Side-chain replacements in a nanobody against PilT

Target, the twitching motility protein PilT from Myxococcia (possibly a single domain): MRLLLDTHAALWAVSEPDALSVSAREAIVGAEEIRLSVVSPWELVIKSALGKLVLHRTVEDIWRELEREFAAQTLAVTLAHVLEVGRLAPHHGDPFDRLLIAQARVEGLTMVTRDRVFADYGVVVVRA

Starting nanobody, numbered sequentially: EVQLVESGGGLVQAGGSLRLSCVASGITVSRNILAWYRQPPGNERDWVATIYGDLAVHADSVKGRFTVSRDNAKNTLYLQMNSLEPEDTATYYCWDRNSRIWGQGTLVTVSS

Predicted complex (target, then binder):
């Protein structure tokens, strides 16, 4: 499988791996490719700066560990990803999640997430 | 330079066993995420098993029959294959996720 981790799944993978489901942990270990969208550290930086999230490590340290421990590759945002957001049904209001969904659709990636709504957009989901 | 060299393939009868080896250089097998893949004749490459740290995961098609392991002193990855079936006939590849390097493969043929 080629995986895209959502923001919370990425955090749990390095900070609290026992919070991940067995299937998510096995999928992460057995994946051919693990992608980490730049959308996720952007979300963390914003939410931390706004006081909406408390992190015990810097966002940079978290991401470097993910790249090192899981051989994960950063996924940049492209114009194709941005335009795909406009093709999504308007059910979901979170712009970070909408862009992650769009990236997963364009790149043909399976999402690792706890949010069931992602499957409503035609993305294959492994439940975190 | 990263190199992965598989060996141990051959012809075996159904129900038999075989152990594949993958000797690594340029990486440390205890630190990397290492996997076995297989490509049946005329088919796409399929994931078989992955090992990272103390965690080993196997594809459902081989669970209970195949076991991935490693020997850190020899810098070698193994695949123990038991209860072999003709459907297990494939070229078996060692793969390192960290460097993204493939071995050249070893052919396993299971006859009925």
């Amino acid at each position: 499988m080629r995986l895209l981790l959502d923001t919370h799944a990425a955090l749990w993978a390095v900070s609290e791996p026992d919070a991940l489901s067995v299937s998510a942990r096995e999928a992460i270990v057995g994946a051919e490719e693990i992608r980490l969208s730049v959308v996720s550290p952007w979300e963390l930086v914003i939410k931390s700066a706004l006081g909406k999230l408390v992190l015990h490590r810097t966002v940079e340290d978290i991401w470097r560990e993910l790249e090192r421990e899981f051989a994960a590759q950063t996924l940049a945002v492209t114009l194709a990803h941005v335009l795909e957001v406009g093709r999504l049904a308007p059910h979901h209001g979170d712009p970070f999640d909408r862009l992650l969904i769009a990236q997963a659709r364009v790149e043909g990636l399976t999402m690792v997430t706890r949010d069931r709504v992602f499957a409503d957009y035609g993305v294959v989901v492994v439940r975190a | 330079e990263v190199q992965l060299v598989e060996s141990g393939g051959g012809l075996v009868q159904a129900g038999g066993s075989l152990r594949l080896s993958c000797v690594a250089s340029g990486i440390t097998v205890s630190r990397n995420i290492l996997a076995w893949y297989r490509q049946p004749p005329g088919n796409e490459r399929d994931w078989v098993a992955t090992i990272y740290g103390d965690l080993a995961v196997h594809a459902d098609s081989v669970k209970g029959r195949f076991t991935v392991s490693r020997d850190n002193a020899k810098n070698t990855l193994y695949l123990q294959m038991n209860s072999l079936e003709p459907e297990d006939t494939a070229t078996y590849y060692c793969w390192d996720r960290n460097s993204r390097i493939w071995g050249q493969g070893t052919l396993v043929t299971v006859s009925s």

The target site comprises helical R25, E26, I28, V29, G30, R68, E69 and F70, strand residues I34 and Q73, and loop residues A31, E32 and A71. All structures and changes in binding here are computed, not measured. Each trial modifies the reference, the best design so far, and is compared with it. Replacements are always in the binder.

Trial 1 is G53R/L55E, in CDR2, and the predicted effect on binding is favorable. G53 has no steady contact, whereas R53 forms a salt bridge with target E69. Position 55 trades packing on target V29 for a salt bridge with R25. Either charge pairing could explain the gain. Both replacements enter the reference.

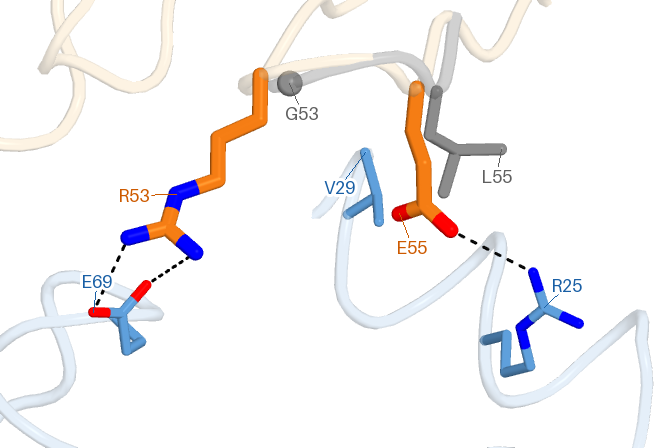
G53R/L55E with target R25, V29 and E69, showing old side chains in gray, new ones in orange and target residues in blue. Only one of the repeated predictions is pictured each time, with dashes for its possible hydrogen bonds; a bond that most other predictions lack is treated as absent in the text.

Trial 2, N32H/Y52R, is classed as enhancing predicted affinity. In CDR2, Y52 hydrogen-bonds to the side chain and backbone of target E69. R52 keeps the backbone bond, forms a salt bridge with E69 and packs against F70. CDR1 position 32 makes no lasting contact either way, so arginine is the likelier contributor. Both are carried forward.

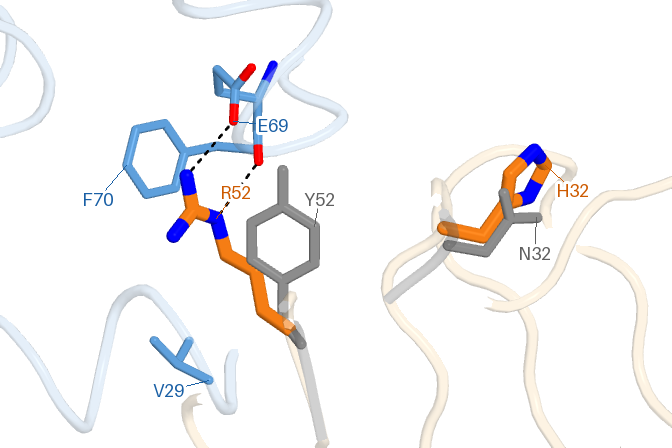
N32H/Y52R with target V29, E69 and F70.

Trial 3, R52L/R97G, sends predicted affinity sharply down. No reliable binding arrangement emerges. In the reference, R97 of CDR3 hydrogen-bonds to the backbone of target I28, V29, A31 and F70. Glycine has no side chain to do this, and leucine cannot pair with E69, so either loss may matter.

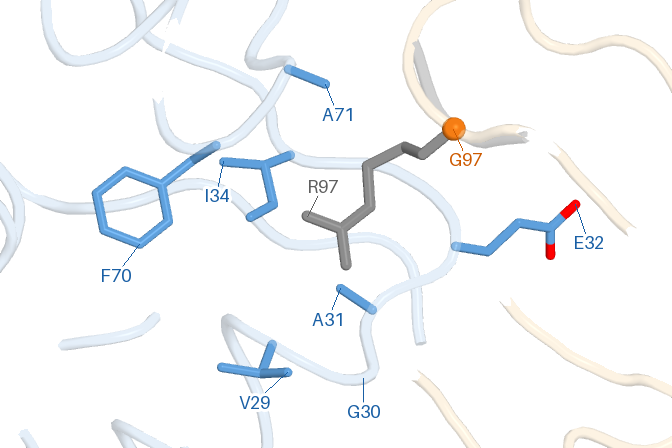
R97G laid onto the earlier pose, with target V29, G30, A31, E32, I34, F70 and A71.

Trial 4, R52D/W95L, likely disfavors complex formation strongly, leaving the pose uncertain. Aspartate would bring a negative charge toward target E69, where arginine offers a positive one. W95 in CDR3 only grazes target E32, but its share of the loss is unresolved.

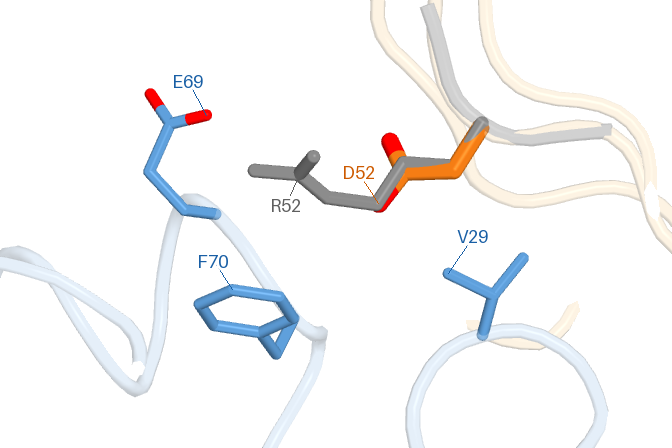
R52D laid onto the earlier pose, with target V29, E69 and F70.

In trial 5, with I33R/R52V, interaction is predicted to be heavily disfavored. The variant has no dependable placement. I33 in CDR1 normally rests on target F70. The pair puts a charge at that hydrophobic contact while removing the one at 52 that complements E69, and both could hurt.

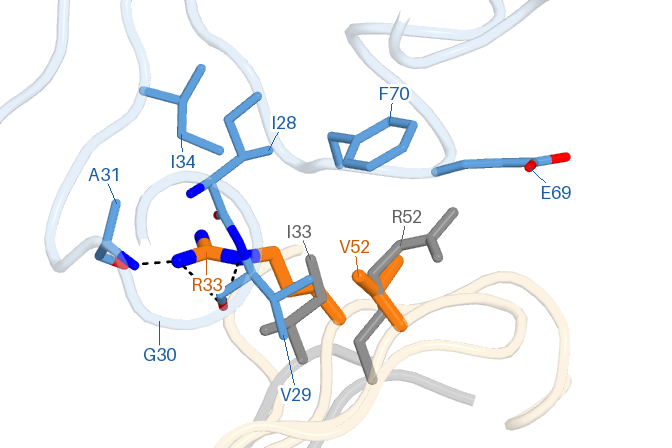
I33R/R52V with target I28, V29, G30, A31, I34, E69 and F70.

For trial 6, R52F/V57K, the computed binding call is a large loss. The pose shifts. F52 lies against target I28 and F70 without the bonds to E69, and CDR2 position 57 moves from E26 and V29 to G30. Binder R31 now pairs with E69, but binder E55 packs on R25 close to the like-charged E26. Binder W47 leaves G30, and R97 loses its bonds to I28 and V29. The new contacts apparently fail to compensate.

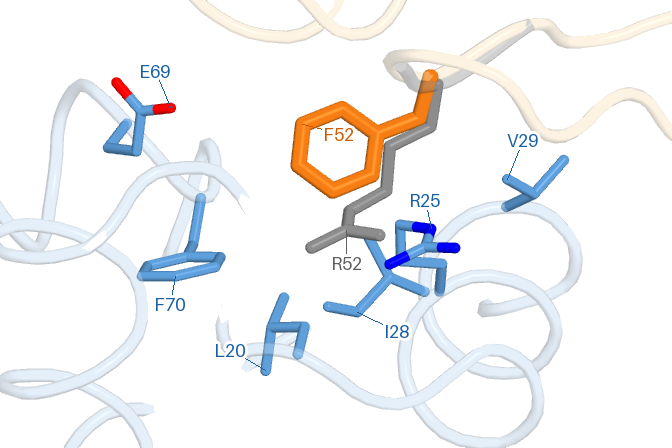
R52F with target L20, R25, I28, V29, E69 and F70, the old binder laid onto the new pose.

Trial 7 is N98V/R100H, in CDR3, and its predicted effect is very detrimental. In the reference, N98 packs against target A71 and R100 against Q73. The variant sits differently, with V98 just brushing V29 and H100 finding no stable partner. The original pair may help position the loop.

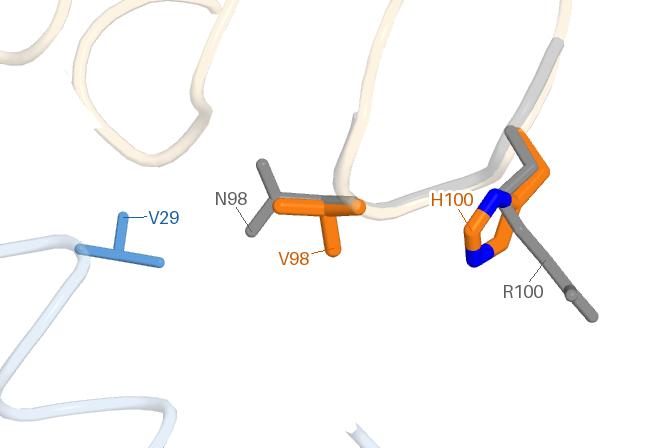
N98V/R100H with target V29, the old binder laid onto the new pose.

Trial 8, T50I/R97P, is classed as greatly reducing predicted affinity. No credible pose is found. Proline cannot donate the hydrogen bonds that R97 gives the target backbone, and isoleucine adds bulk in CDR2 where T50 meets target V29 and G30.

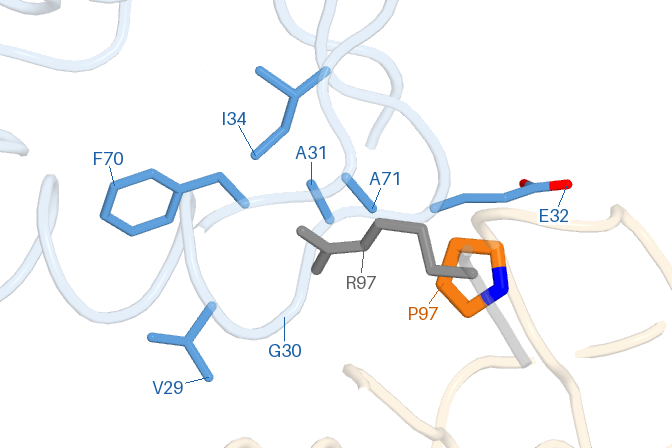
R97P laid onto the earlier pose, with target V29, G30, A31, E32, I34, F70 and A71.

Trial 9, T50I/R97D, takes predicted affinity far down. Again the pose is unresolved. Aspartate is short and negative, a poor partner for backbone carbonyl oxygens. Since T50I is also present, the loss cannot be assigned to position 97 alone.

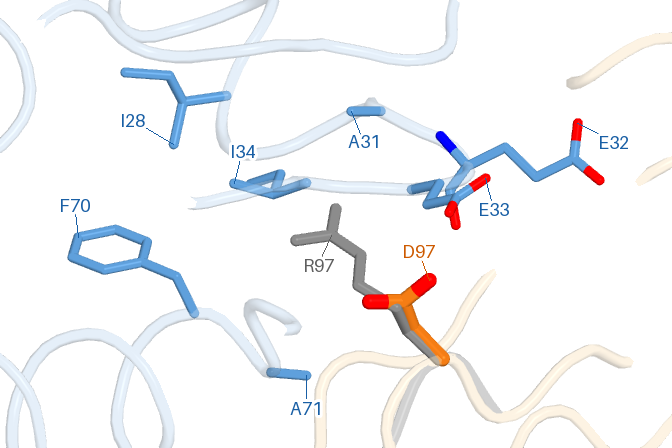
R97D laid onto the earlier pose, with target I28, A31, E32, E33, I34, F70 and A71.

Trial 10, T50S, likely favors complex formation. Serine retains the contact with target V29 and gives up the one with G30. Removing a methyl group may ease a tight fit, though the contacts themselves do not explain the gain. S50 joins the reference.

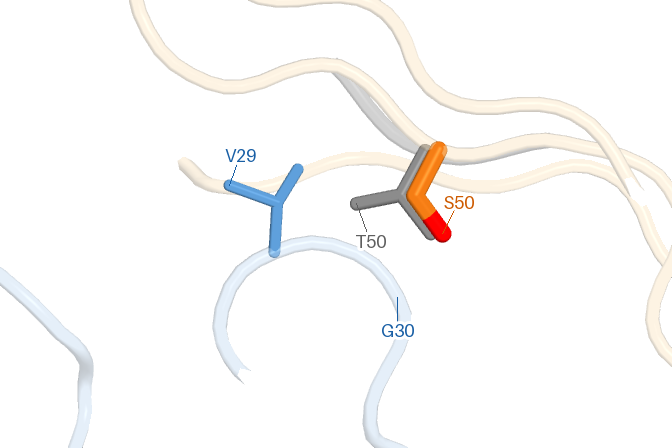
T50S with target V29 and G30.

In trial 11, with V57N, interaction is predicted to be about unaffected. Valine packs against target E26 and V29, whereas asparagine, in a different pose, hydrogen-bonds to the backbone of E67 and R68. One set of contacts seems to offset the other. The reference keeps V57.

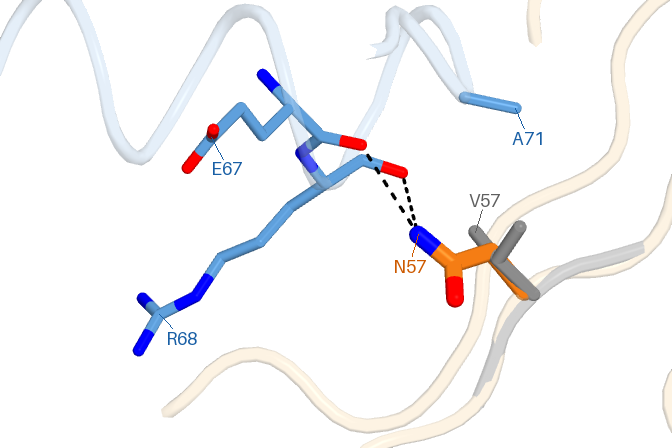
V57N with target E67, R68 and A71, the old binder laid onto the new pose.

For trial 12, R52L/N98I, the computed call is a large loss. L52 touches target V29 and F70, as R52 does in the reference, but lacks its bonds to E69. The binder adopts another pose, with position 98 moving from target A71 to R25. Hydrophobic contact appears insufficient to preserve the arrangement.

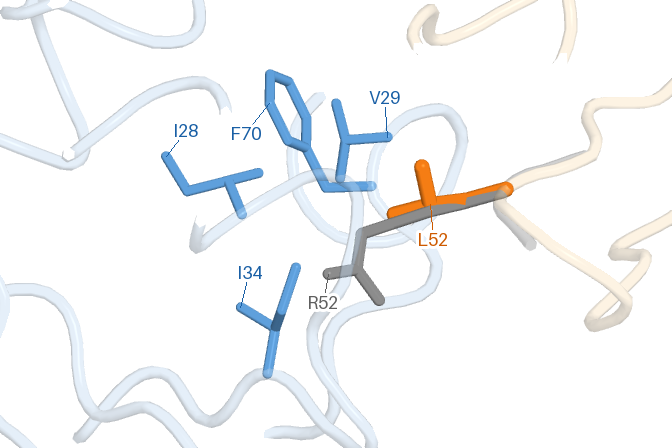
R52L with target I28, V29, I34 and F70, the old binder laid onto the new pose.

Trial 13 is I51W/W95L, and the predicted effect is strongly detrimental. I51 in CDR2 lightly touches target V29 and W95 packs against E32, while neither new residue holds a contact. Binder S50 gains a hydrogen bond to the V29 backbone, but E55 loses its packing on V29 and R97 its packing on A71. Either size change could disturb the neighboring side chains.

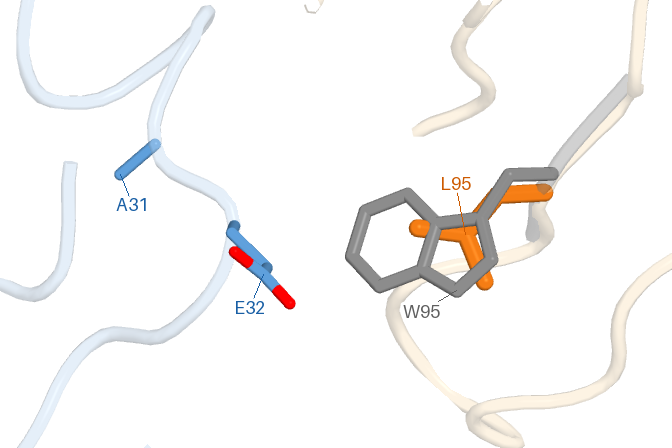
W95L with target A31 and E32.

Trial 14, R52Y, is classed as reducing predicted affinity. Tyrosine preserves the packing on target V29 and F70 and the hydrogen bond to the E69 backbone, but an ordinary hydrogen bond replaces the salt bridge. This single reversion suggests that positive charge matters at 52, and supports arginine's role in trial 2.

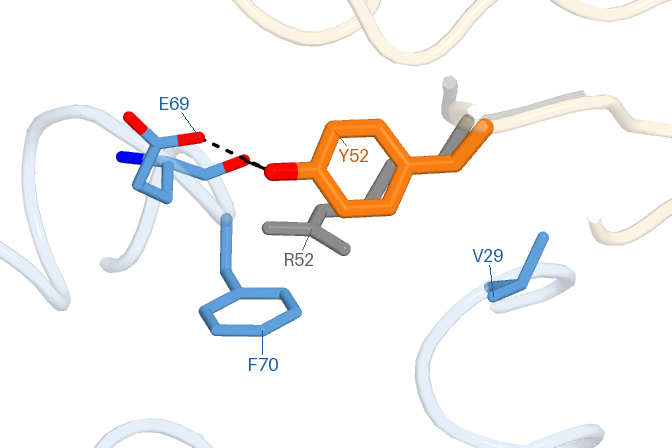
R52Y with target V29, E69 and F70.

Trial 15, R52D alone, brings predicted affinity down. Aspartate keeps contact with target V29 but loses E69 and F70, and binder W95 leaves E32. Shorter reach and charge repulsion are plausible causes. The drop is milder than in trial 4, hinting that W95L added to that loss, although the references differ at position 50.

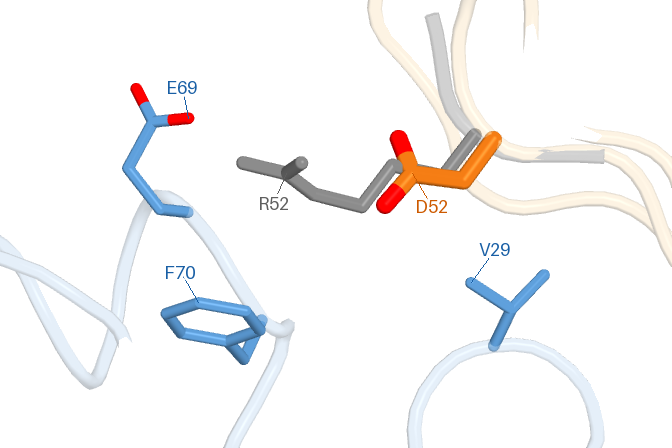
R52D with target V29, E69 and F70.

Trial 16, V57P/R100M, likely disfavors complex formation severely. The binder cannot be placed with confidence. Methionine cannot reproduce the hydrogen bond from R100 to target Q73, and proline may distort the backbone where V57 meets E26 and V29. Their contributions are not separated.

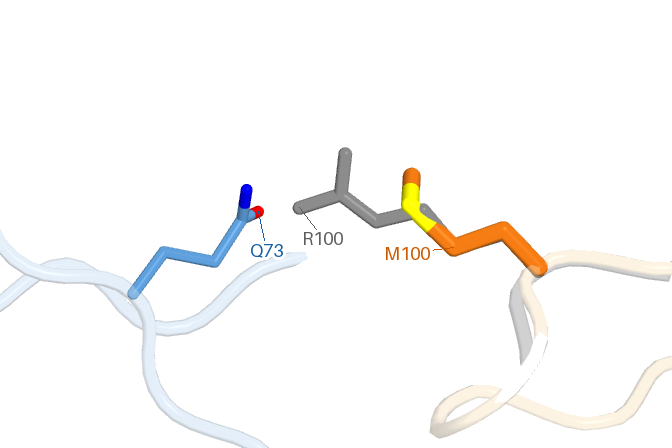
R100M laid onto the earlier pose, with target Q73.

In trial 17, with S50R/R97Y, interaction is predicted to be strongly disfavored. No convincing pose results. Arginine may crowd target V29 where serine fits, and tyrosine's single hydroxyl is unlikely to replace the spread of backbone bonds made by R97.

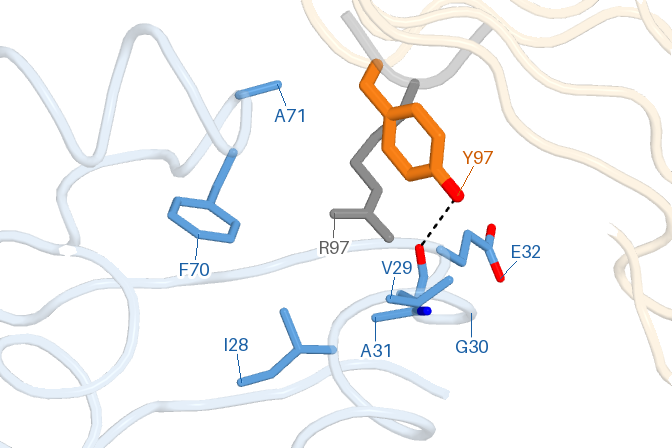
R97Y with target I28, V29, G30, A31, E32, F70 and A71.

The best design is that of trial 10, carrying N32H/T50S/Y52R/G53R/L55E. Its predicted binding is far better than that of the starting nanobody, and its interface is modelled with confidence.

Final sequence: EVQLVESGGGLVQAGGSLRLSCVASGITVSRHILAWYRQPPGNERDWVASIRRDEAVHADSVKGRFTVSRDNAKNTLYLQMNSLEPEDTATYYCWDRNSRIWGQGTLVTVSS

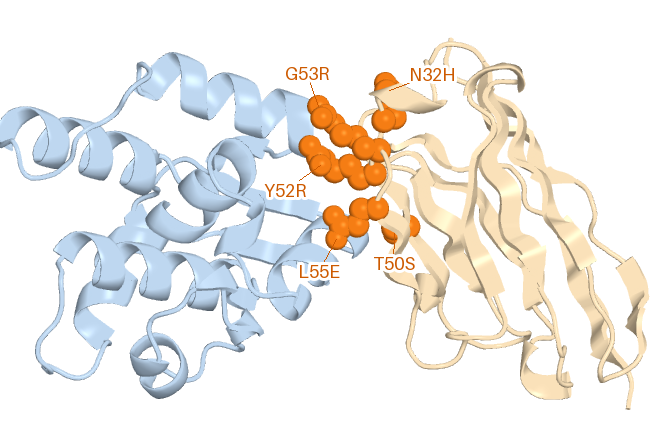
The final complex, with the target in pale blue, the binder in pale orange and side chains that differ from the start as orange spheres.

The predictions favor positive charge facing target E69, supplied by binder R52 and R53. Arginine at 52 is the best supported, since it also packs on V29 and F70 and outperforms both tyrosine and aspartate in single replacements. They also favor R97, whose long side chain donates hydrogen bonds to the target backbone at I28, V29, A31 and F70. Every variant lacking it fares far worse, though each carries a second replacement.

Around these residues, the modelled interface prefers a small serine at 50 against target V29, which binder E55 and V57 also cover. The early salt bridge from E55 to target R25 is absent from the final model, and asparagine at 57 is tolerated with a different pose. Evidence from paired replacements supports keeping binder I33 on F70, W95 on E32, N98 on A71 and R100 on Q73. The predictions argue against neutral or acidic residues at 52, the loss of R97 and, more tentatively, added bulk at 50 or 51.